Designing a minibinder against interleukin-4

The binder covers a mostly helical face of interleukin-4, where a leucine and a phenylalanine form a small hydrophobic patch beside a loop. Lysines and arginines line its edge.

Target sequence: MGLTSQLLPPLFFLLACAGNFVHGHKCDITLQEIIKTLNSLTEQKTLCTELTVTDIFAASKNTTEKETFCRAATVLRQFYSHHEKDTRCLGATAQQFHRHKQLIRFLKRLDRNLWGLAGLNSCPVKEANQSTLENFLERLKTIMREKYSKCSS

Starting binder, 68 residues: GFEELLATLDPDDRRIAIMYKRHGFTVEEMEVVIAYFNGDEESEEADREFLEYMEASEPARLARAAAQ

Computed backbone of the complex, before any changes:
Amino acid sequence: MGLTSQLLPPLFFLLACAGNFVHGHKCDITLQEIIKTLNSLTEQKTLCTELTVTDIFAASKNTTEKETFCRAATVLRQFYSHHEKDTRCLGATAQQFHRHKQLIRFLKRLDRNLWGLAGLNSCPVKEANQSTLENFLERLKTIMREKYSKCSS
Amino acid sequence: GFEELLATLDPDDRRIAIMYKRHGFTVEEMEVVIAYFNGDEESEEADREFLEYMEASEPARLARAAAQ
């Protein structure tokens, strides 16, 4: 059973899948990880997703994509730095405490991945507008899904 | 005891311990929760063990809270 004879049918599948993977290779793997993290974050209700963050999406004139990612990471970092041990967030049940710990883990992962995707040293956040963390994450998820659609097609 | 535990904790962990005292937590249970939250490692096994422990001890905690 030679490599060429056994690989022709699977090679055609691999080439079709590789066409999709090559198309997916235009999408940074970090983007896929961000979307998975955002899906997890928005599926679970926690005590603190109603707390507010700076709404960096309200006025996005003349803002580059990389600056948007950097500002999003900065806002998320400020949130989890202030609320990681916030007793309003921890709750009293094992499930509530676990969900808050998962929220913090996912926000830290999101911060790291957005920061890496942005590739900037700093990005001032000066907006005064606020939104809930929940709405912020949904807006970010929409942005990232749209980016994925463009690079994966 | 509880006062001895509080003396060892930073302000954020102290607030956590005080809140959980009102919910019927023992010092041992408080130490478990604080250690779990302060742990850096993401582990499904650690999460499962924590949830199993906390769920098994919950009836006694609720009874203690009700007696207060």

Every structure and outcome here is computed, by predicting the complex and scoring its interface, and none is measured. Each round makes substitutions in the template, the best design so far, which changes only when a variant beats it. Substitutions are always in the binder, and residues numbered above 68 always belong to the target.

Round 1. Phe25Trp/Asp47Asn changes a loop residue that grazes target Ala92 and a helix 4 aspartate that rests on His98 and forms a salt bridge with Arg105. Predicted binding is weaker. Trp25 still only grazes Ala92, while Asn47 just reaches Gln102 and Arg105. Losing the charge pair is the likely cost.

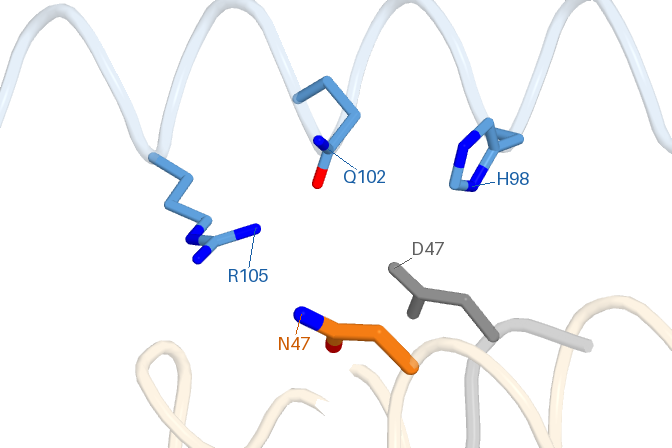
Asp47Asn, with the old side chain gray, the new one orange, and target His98, Gln102 and Arg105 blue. Dashes in these pictures mark polar contacts in a single prediction; some don't hold up in repeat predictions, and the text doesn't count them.

Round 2. In Arg15Glu/Met19Gln/Asp47Glu/Leu51His, the first two positions sit on helix 2 by target Thr87, Asp47 pairs with Arg105, and Leu51 lies against Ala94 and His98. The variant scores far below the template. It cannot be placed reliably, so any explanation is tentative, but making two hydrophobic contact residues polar may be costly.

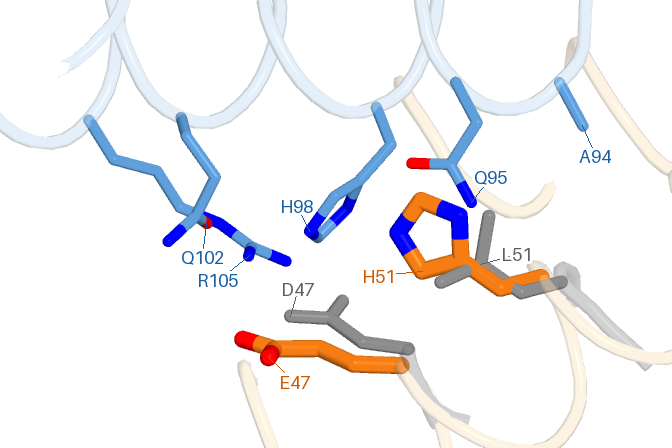
Leu51His and Asp47Glu, overlaid on the template's pose, near target Ala94, His98 and Arg105.

Round 3. Met54Asn/Glu55Lys alters helix 4, where Met54 touches target Ala94 and Glu55 brushes Gln95. This is a poorer predicted binder. Asn54 still meets Ala94, Lys55 has no steady partner, and two binder backbone hydrogen bonds to Lys101 disappear. An amide may suit alanine's methyl group less well than methionine does.

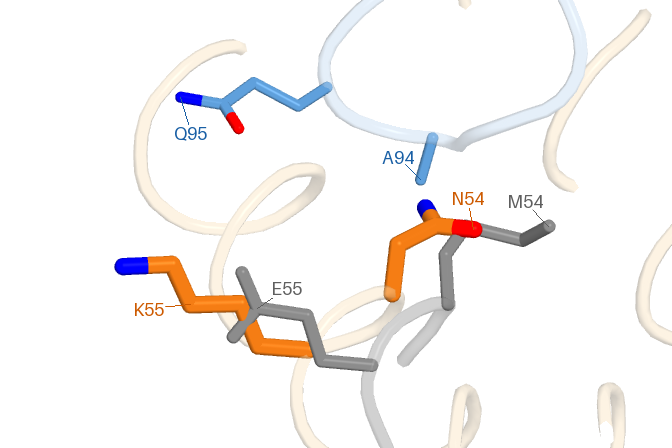
Met54Asn/Glu55Lys beside target Ala94 and Gln95.

Round 4. Glu41Asp/Glu42Ser shortens two loop residues near target Arg105, of which Glu42 also forms a salt bridge with Arg109. The pair is predicted to be harmful. Asp41 settles against Arg105, but Ser42 only skims it and the bridge to Arg109 is gone, suggesting that this basic edge prefers a long acidic partner.

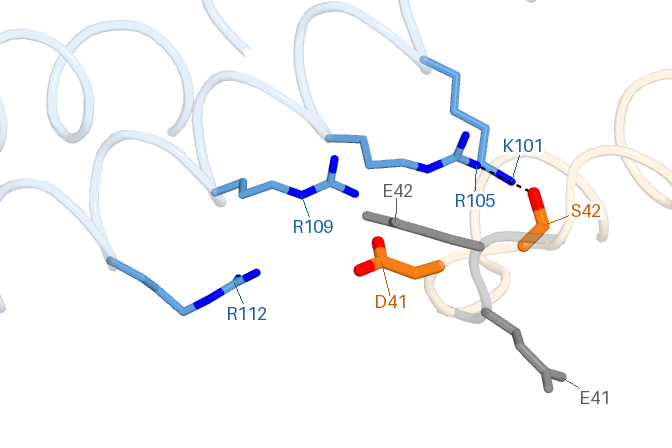
Glu41Asp/Glu42Ser with target Lys101, Arg105, Arg109 and Arg112.

Round 5. Ile16Asp/Glu42Gln replaces the helix 2 isoleucine lying on target Lys85 and Leu90, along with the glutamate paired with Arg109. Predicted binding is much weaker, and no dependable pose emerges. Burying a carboxylate beside leucine and removing a salt bridge could both contribute.

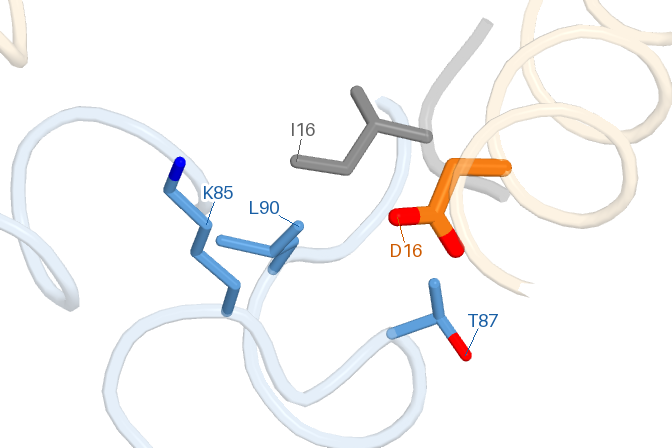
Ile16Asp, overlaid on the template's pose, near target Lys85, Thr87 and Leu90.

Round 6. Asp10Ser/Ala46Val changes a loop residue that grazes target Lys85 and a helix 4 residue with no lasting contact. The substitutions are predicted to be harmless, though they bring no gain and are not kept. Neither new residue engages the target steadily, which probably explains the tolerance.

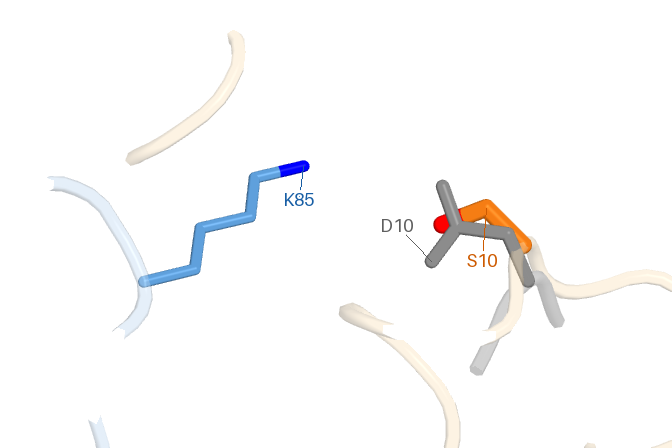
Asp10Ser near target Lys85.

Round 7. Phe37Lys/Glu42Gln removes a helix 3 ring nestled against target Leu90, Phe97 and Lys101, plus the charge facing Arg109. The variant scores below the template. The binder shifts: Lys37 lies against Lys85 and Thr87, Gln42 is disengaged, and binder Asp13 loses its salt bridge to Lys85. Lysine is probably a poor cover for the hydrophobic patch.

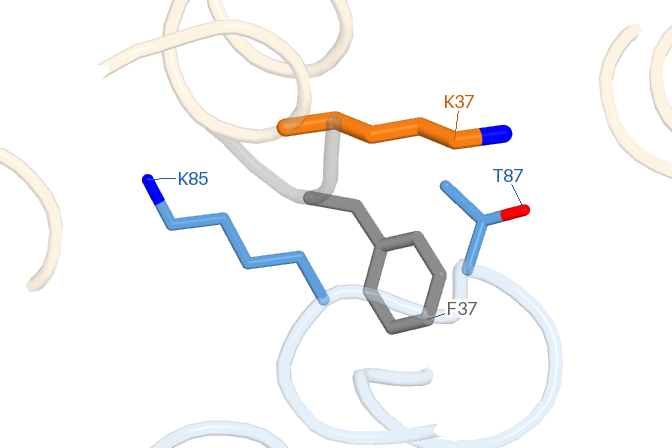
Phe37Lys near target Lys85 and Thr87, with the old binder overlaid on the new pose.

Round 8. Ile16Leu/Glu42Ile revisits the contact with target Lys85 and Leu90 and the bridge to Arg109. The result is a far poorer predicted binder, with no trustworthy placement. Isoleucine at 42 cannot form a salt bridge, and branching at 16 may matter too, but the effects cannot be separated.

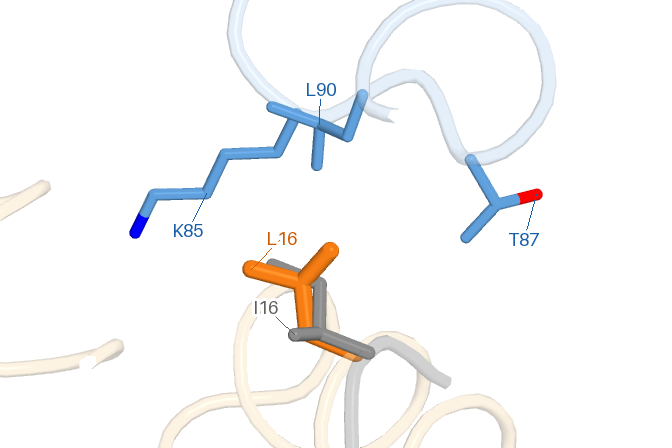
Ile16Leu with target Lys85, Thr87 and Leu90.

Round 9. Asp13Met/Met19Tyr acts on helix 2, where Asp13 pairs with target Lys85 and Met19 rests on Thr87. Predicted binding is stronger, and this becomes the template. Met13 has no steady contact, but Tyr19 spreads over Thr87, Gly91 and Ala92 and hydrogen-bonds to the Ala92 backbone. Broader coverage of this target loop plausibly outweighs the lost salt bridge and Phe37's lost contacts with Lys101.

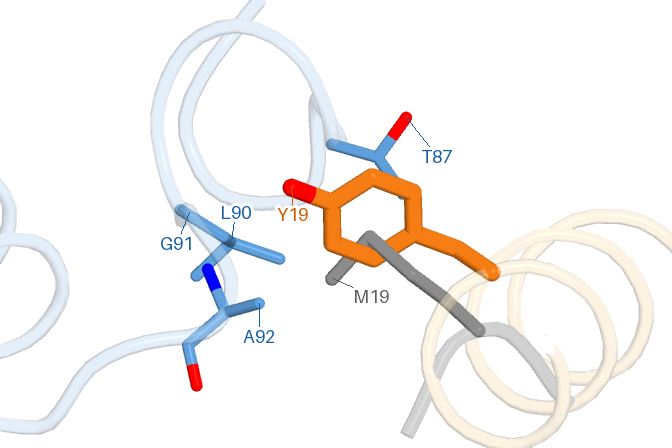
Met19Tyr with target Thr87, Leu90, Gly91 and Ala92.

Round 10. Arg15Lys/Phe25Tyr/Glu44Asp/Leu51Phe changes three residues that lightly touch target Thr87, Ala92 and Arg105, respectively, and the leucine on Ala94 and His98. The set is predicted to be very harmful. Tyr25 gains a hydrogen bond to the Ala92 backbone, but Lys15 and Asp44 disengage and Phe51 makes only glancing contacts. Looser seating of helix 4 may contribute.

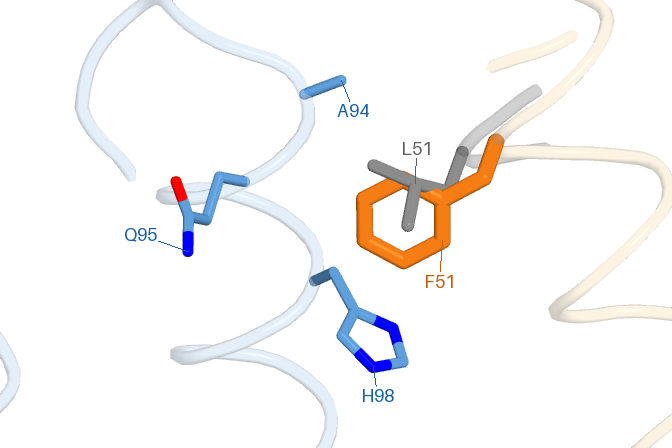
Leu51Phe near target Ala94, Gln95 and His98, with the old binder overlaid on the new pose.

Round 11. Arg15Glu/Phe50Ile/Leu51Phe/Glu58Ser alters the light contact with target Thr87 and three helix 4 contacts: Phe50 on Phe97, Leu51 on Ala94 and His98, and Glu58 on Thr93 and the Ala94 backbone. The variant scores about level with the template, which stays. Ile50 and Phe51 keep their partners, Ser58 lets go, and binder Glu41 gains a salt bridge to Lys108. Phenylalanine can evidently fit at 51, so it is unlikely to explain round 10 alone.

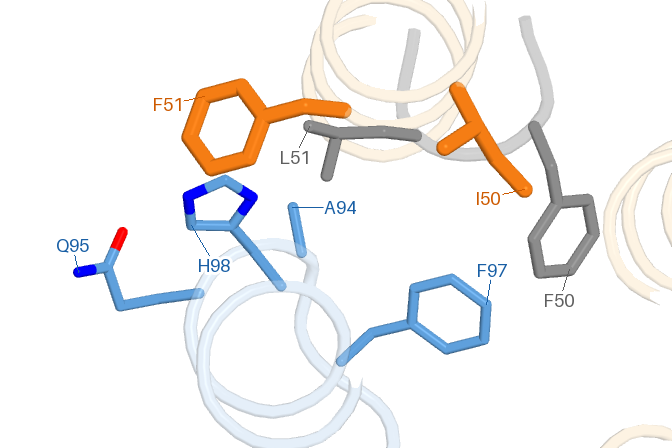
Phe50Ile and Leu51Phe with target Ala94, Phe97 and His98.

Round 12. Ile16Leu/Tyr19Lys/Glu44Asn/Leu51Arg replaces the residues on target Lys85 and Leu90, on the Gly91 loop, near Arg105, and on Ala94 and His98, respectively. Predicted binding is far weaker. Leu16 trades Lys85 for Thr87, Lys19 only hydrogen-bonds to the Thr87 backbone, and Arg51 keeps just His98. Binder Phe37 also leaves Leu90, so reduced nonpolar packing is a likely cause.

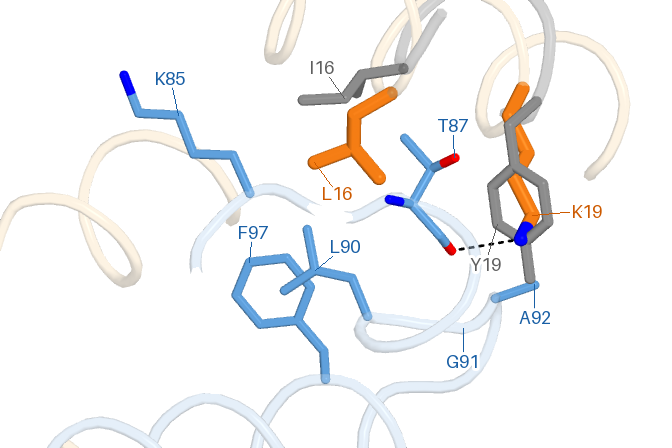
Ile16Leu and Tyr19Lys with target Lys85, Thr87, Leu90, Gly91 and Ala92.

Round 13. Phe25His/Glu41Thr changes two loop residues, one grazing target Ala92 and the other close to the like-charged Glu84. The variant scores above the template and replaces it. His25 has no stable contact, while Thr41 lightly touches Glu84, Lys85, Lys101 and Lys108. Relief of charge repulsion is a reasonable explanation, though neither substitution is tested alone.

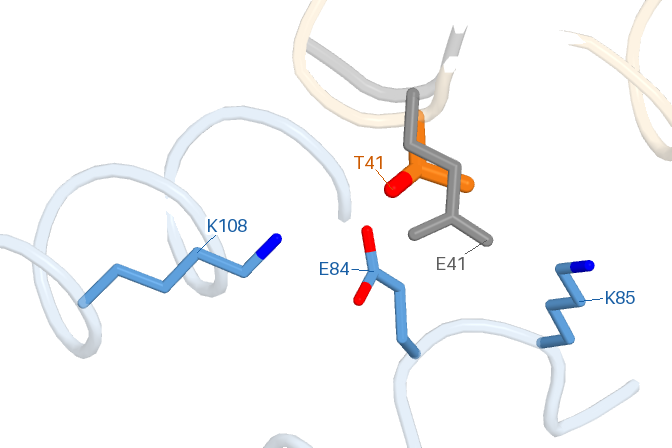
Glu41Thr with target Glu84, Lys85 and Lys108.

Round 14. Tyr20Leu/His25Phe/Phe37Leu/Glu58Asp spans the interface. Beforehand, Tyr20 skims target Leu90 and Phe97, His25 is free, Phe37 lies on Lys85 and Leu90, and Glu58 meets Thr93 and the Ala94 backbone. The set is predicted to be helpful and is carried forward. In a shifted pose, Leu20 and Phe25 press on Phe97, Leu37 touches Leu90 while its backbone hydrogen-bonds to Lys101, and Asp58 keeps the glutamate's contacts. The smaller leucines may let the binder close more snugly around the hydrophobic patch.

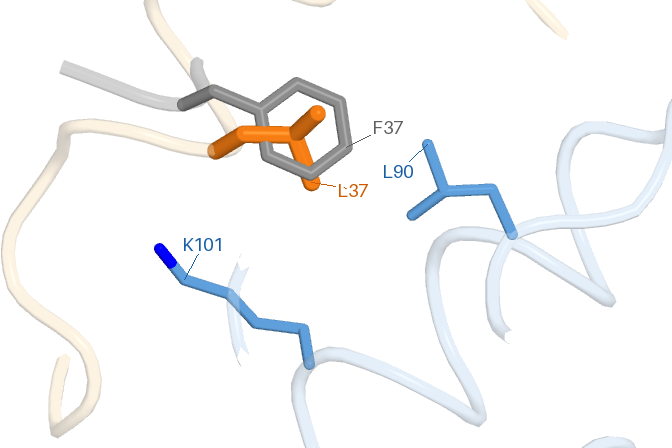
Phe37Leu near target Leu90 and Lys101, with the old binder overlaid on the new pose.

Round 15. Tyr19Ser/Asp47Thr replaces the ring covering target Thr87, Leu90 and Gly91 and the aspartate bonded to His98 and Arg105. This is a much poorer predicted binder, and its placement is uncertain. Serine probably cannot cover the loop, and threonine lacks the charge to pair with arginine.

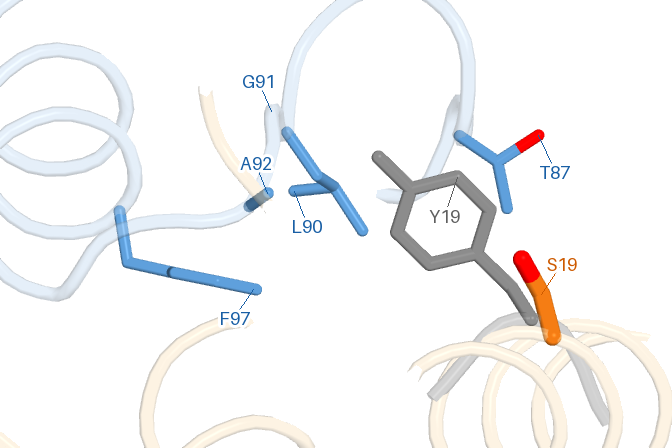
Tyr19Ser, overlaid on the template's pose, near target Thr87, Leu90 and Gly91.

Round 16. Leu37Ile/Phe50Tyr modifies the leucine on target Leu90 and the ring on Ala94 and Phe97. The variant scores far below the template. The binder moves, leaving Ile37 against target Ile29 and Tyr50 just reaching Arg109. Altered branching or an added hydroxyl may disturb a close fit at the patch.

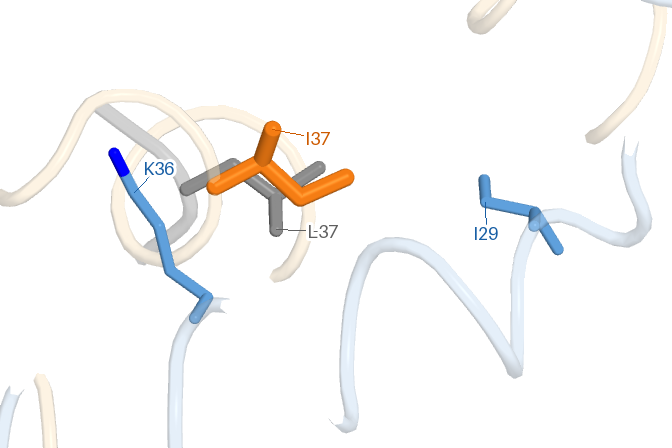
Leu37Ile near target Ile29 and Lys36, with the old binder overlaid on the new pose.

Round 17. Ile16Val/Phe25Arg shortens the residue on target Lys85 and Leu90 and replaces the loop ring on Phe97. Predicted binding is much weaker, with no reliable pose to inspect. Valine may fill its space poorly, and arginine would bring a charge to a nonpolar surface.

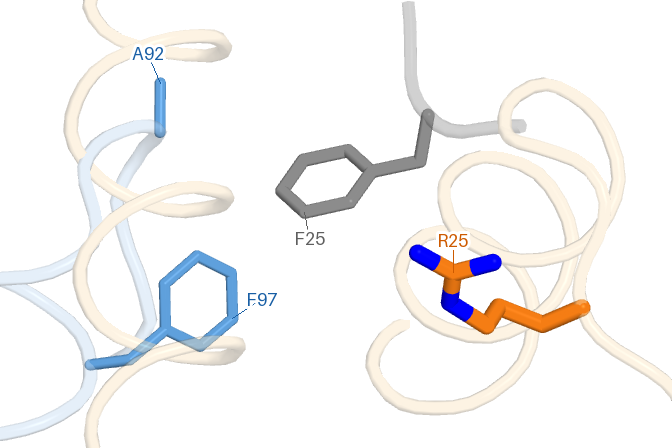
Phe25Arg, overlaid on the template's pose, near target Ala92 and Phe97.

Round 18. Asp12Tyr/Phe25Tyr changes a helix 2 residue resting on target Lys85 and the same loop ring on Phe97. The pair is predicted to be harmful. Tyr25 keeps Phe97 and adds a hydrogen bond to the Ala92 backbone, but Tyr12 only brushes Lys85, and the hydrogen bonds from binder Leu37 to Lys101 and Asp47 to His98 vanish. The new bond apparently does not repay these losses.

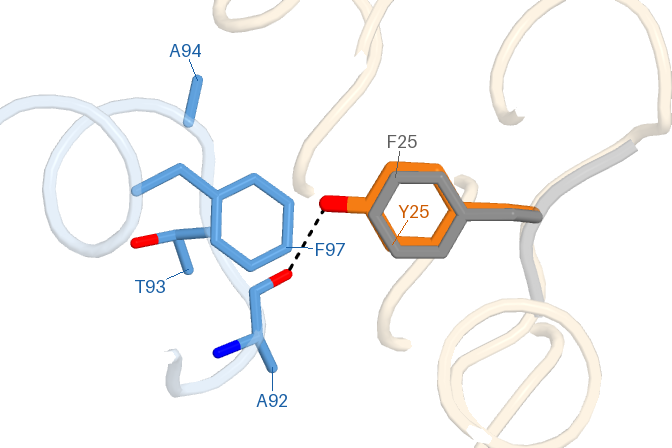
Phe25Tyr with target Ala92, Thr93, Ala94 and Phe97.

The best design is the template from round 14, a far better predicted binder than the start. It carries Asp13Met/Met19Tyr/Tyr20Leu/Phe37Leu/Glu41Thr/Glu58Asp, with position 25 back at phenylalanine, and its interface is predicted with confidence.

Final sequence: GFEELLATLDPDMRRIAIYLKRHGFTVEEMEVVIAYLNGDTESEEADREFLEYMEASDPARLARAAAQ

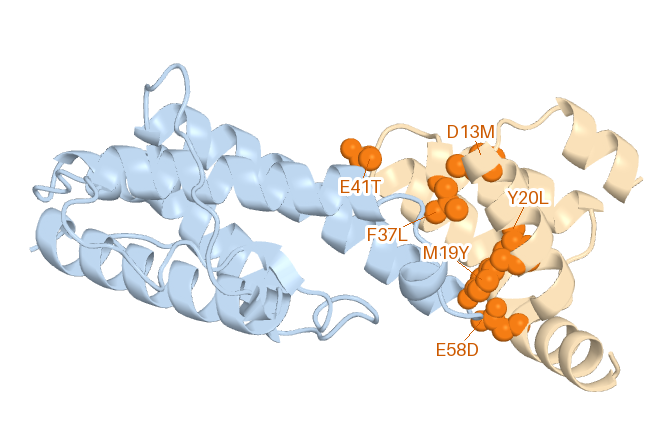
The final complex, with the target pale blue, the binder pale orange, and side chains that differ from the start as orange spheres.

The predictions favor a close hydrophobic fit at the center: binder Ile16 and Leu37 on target Leu90, and Leu20, Phe25, Val33 and Phe50 around Phe97. Beside these, they favor tyrosine at 19 over the Gly91 loop and a nonpolar residue at 51 against Ala94 and His98. At the charged edge, they favor Asp47 facing Arg105 and Glu42 facing Arg109, but a neutral threonine at 41, where glutamate can approach target Glu84.

Because substitutions always come in groups, each preference is an inference. Still, every variant that replaces Ile16, Glu42 or Asp47 scores below its template. The predictions also argue against charged or small polar residues at the hydrophobic contacts, and against assuming that a similar side chain or an extra hydrogen bond is safe.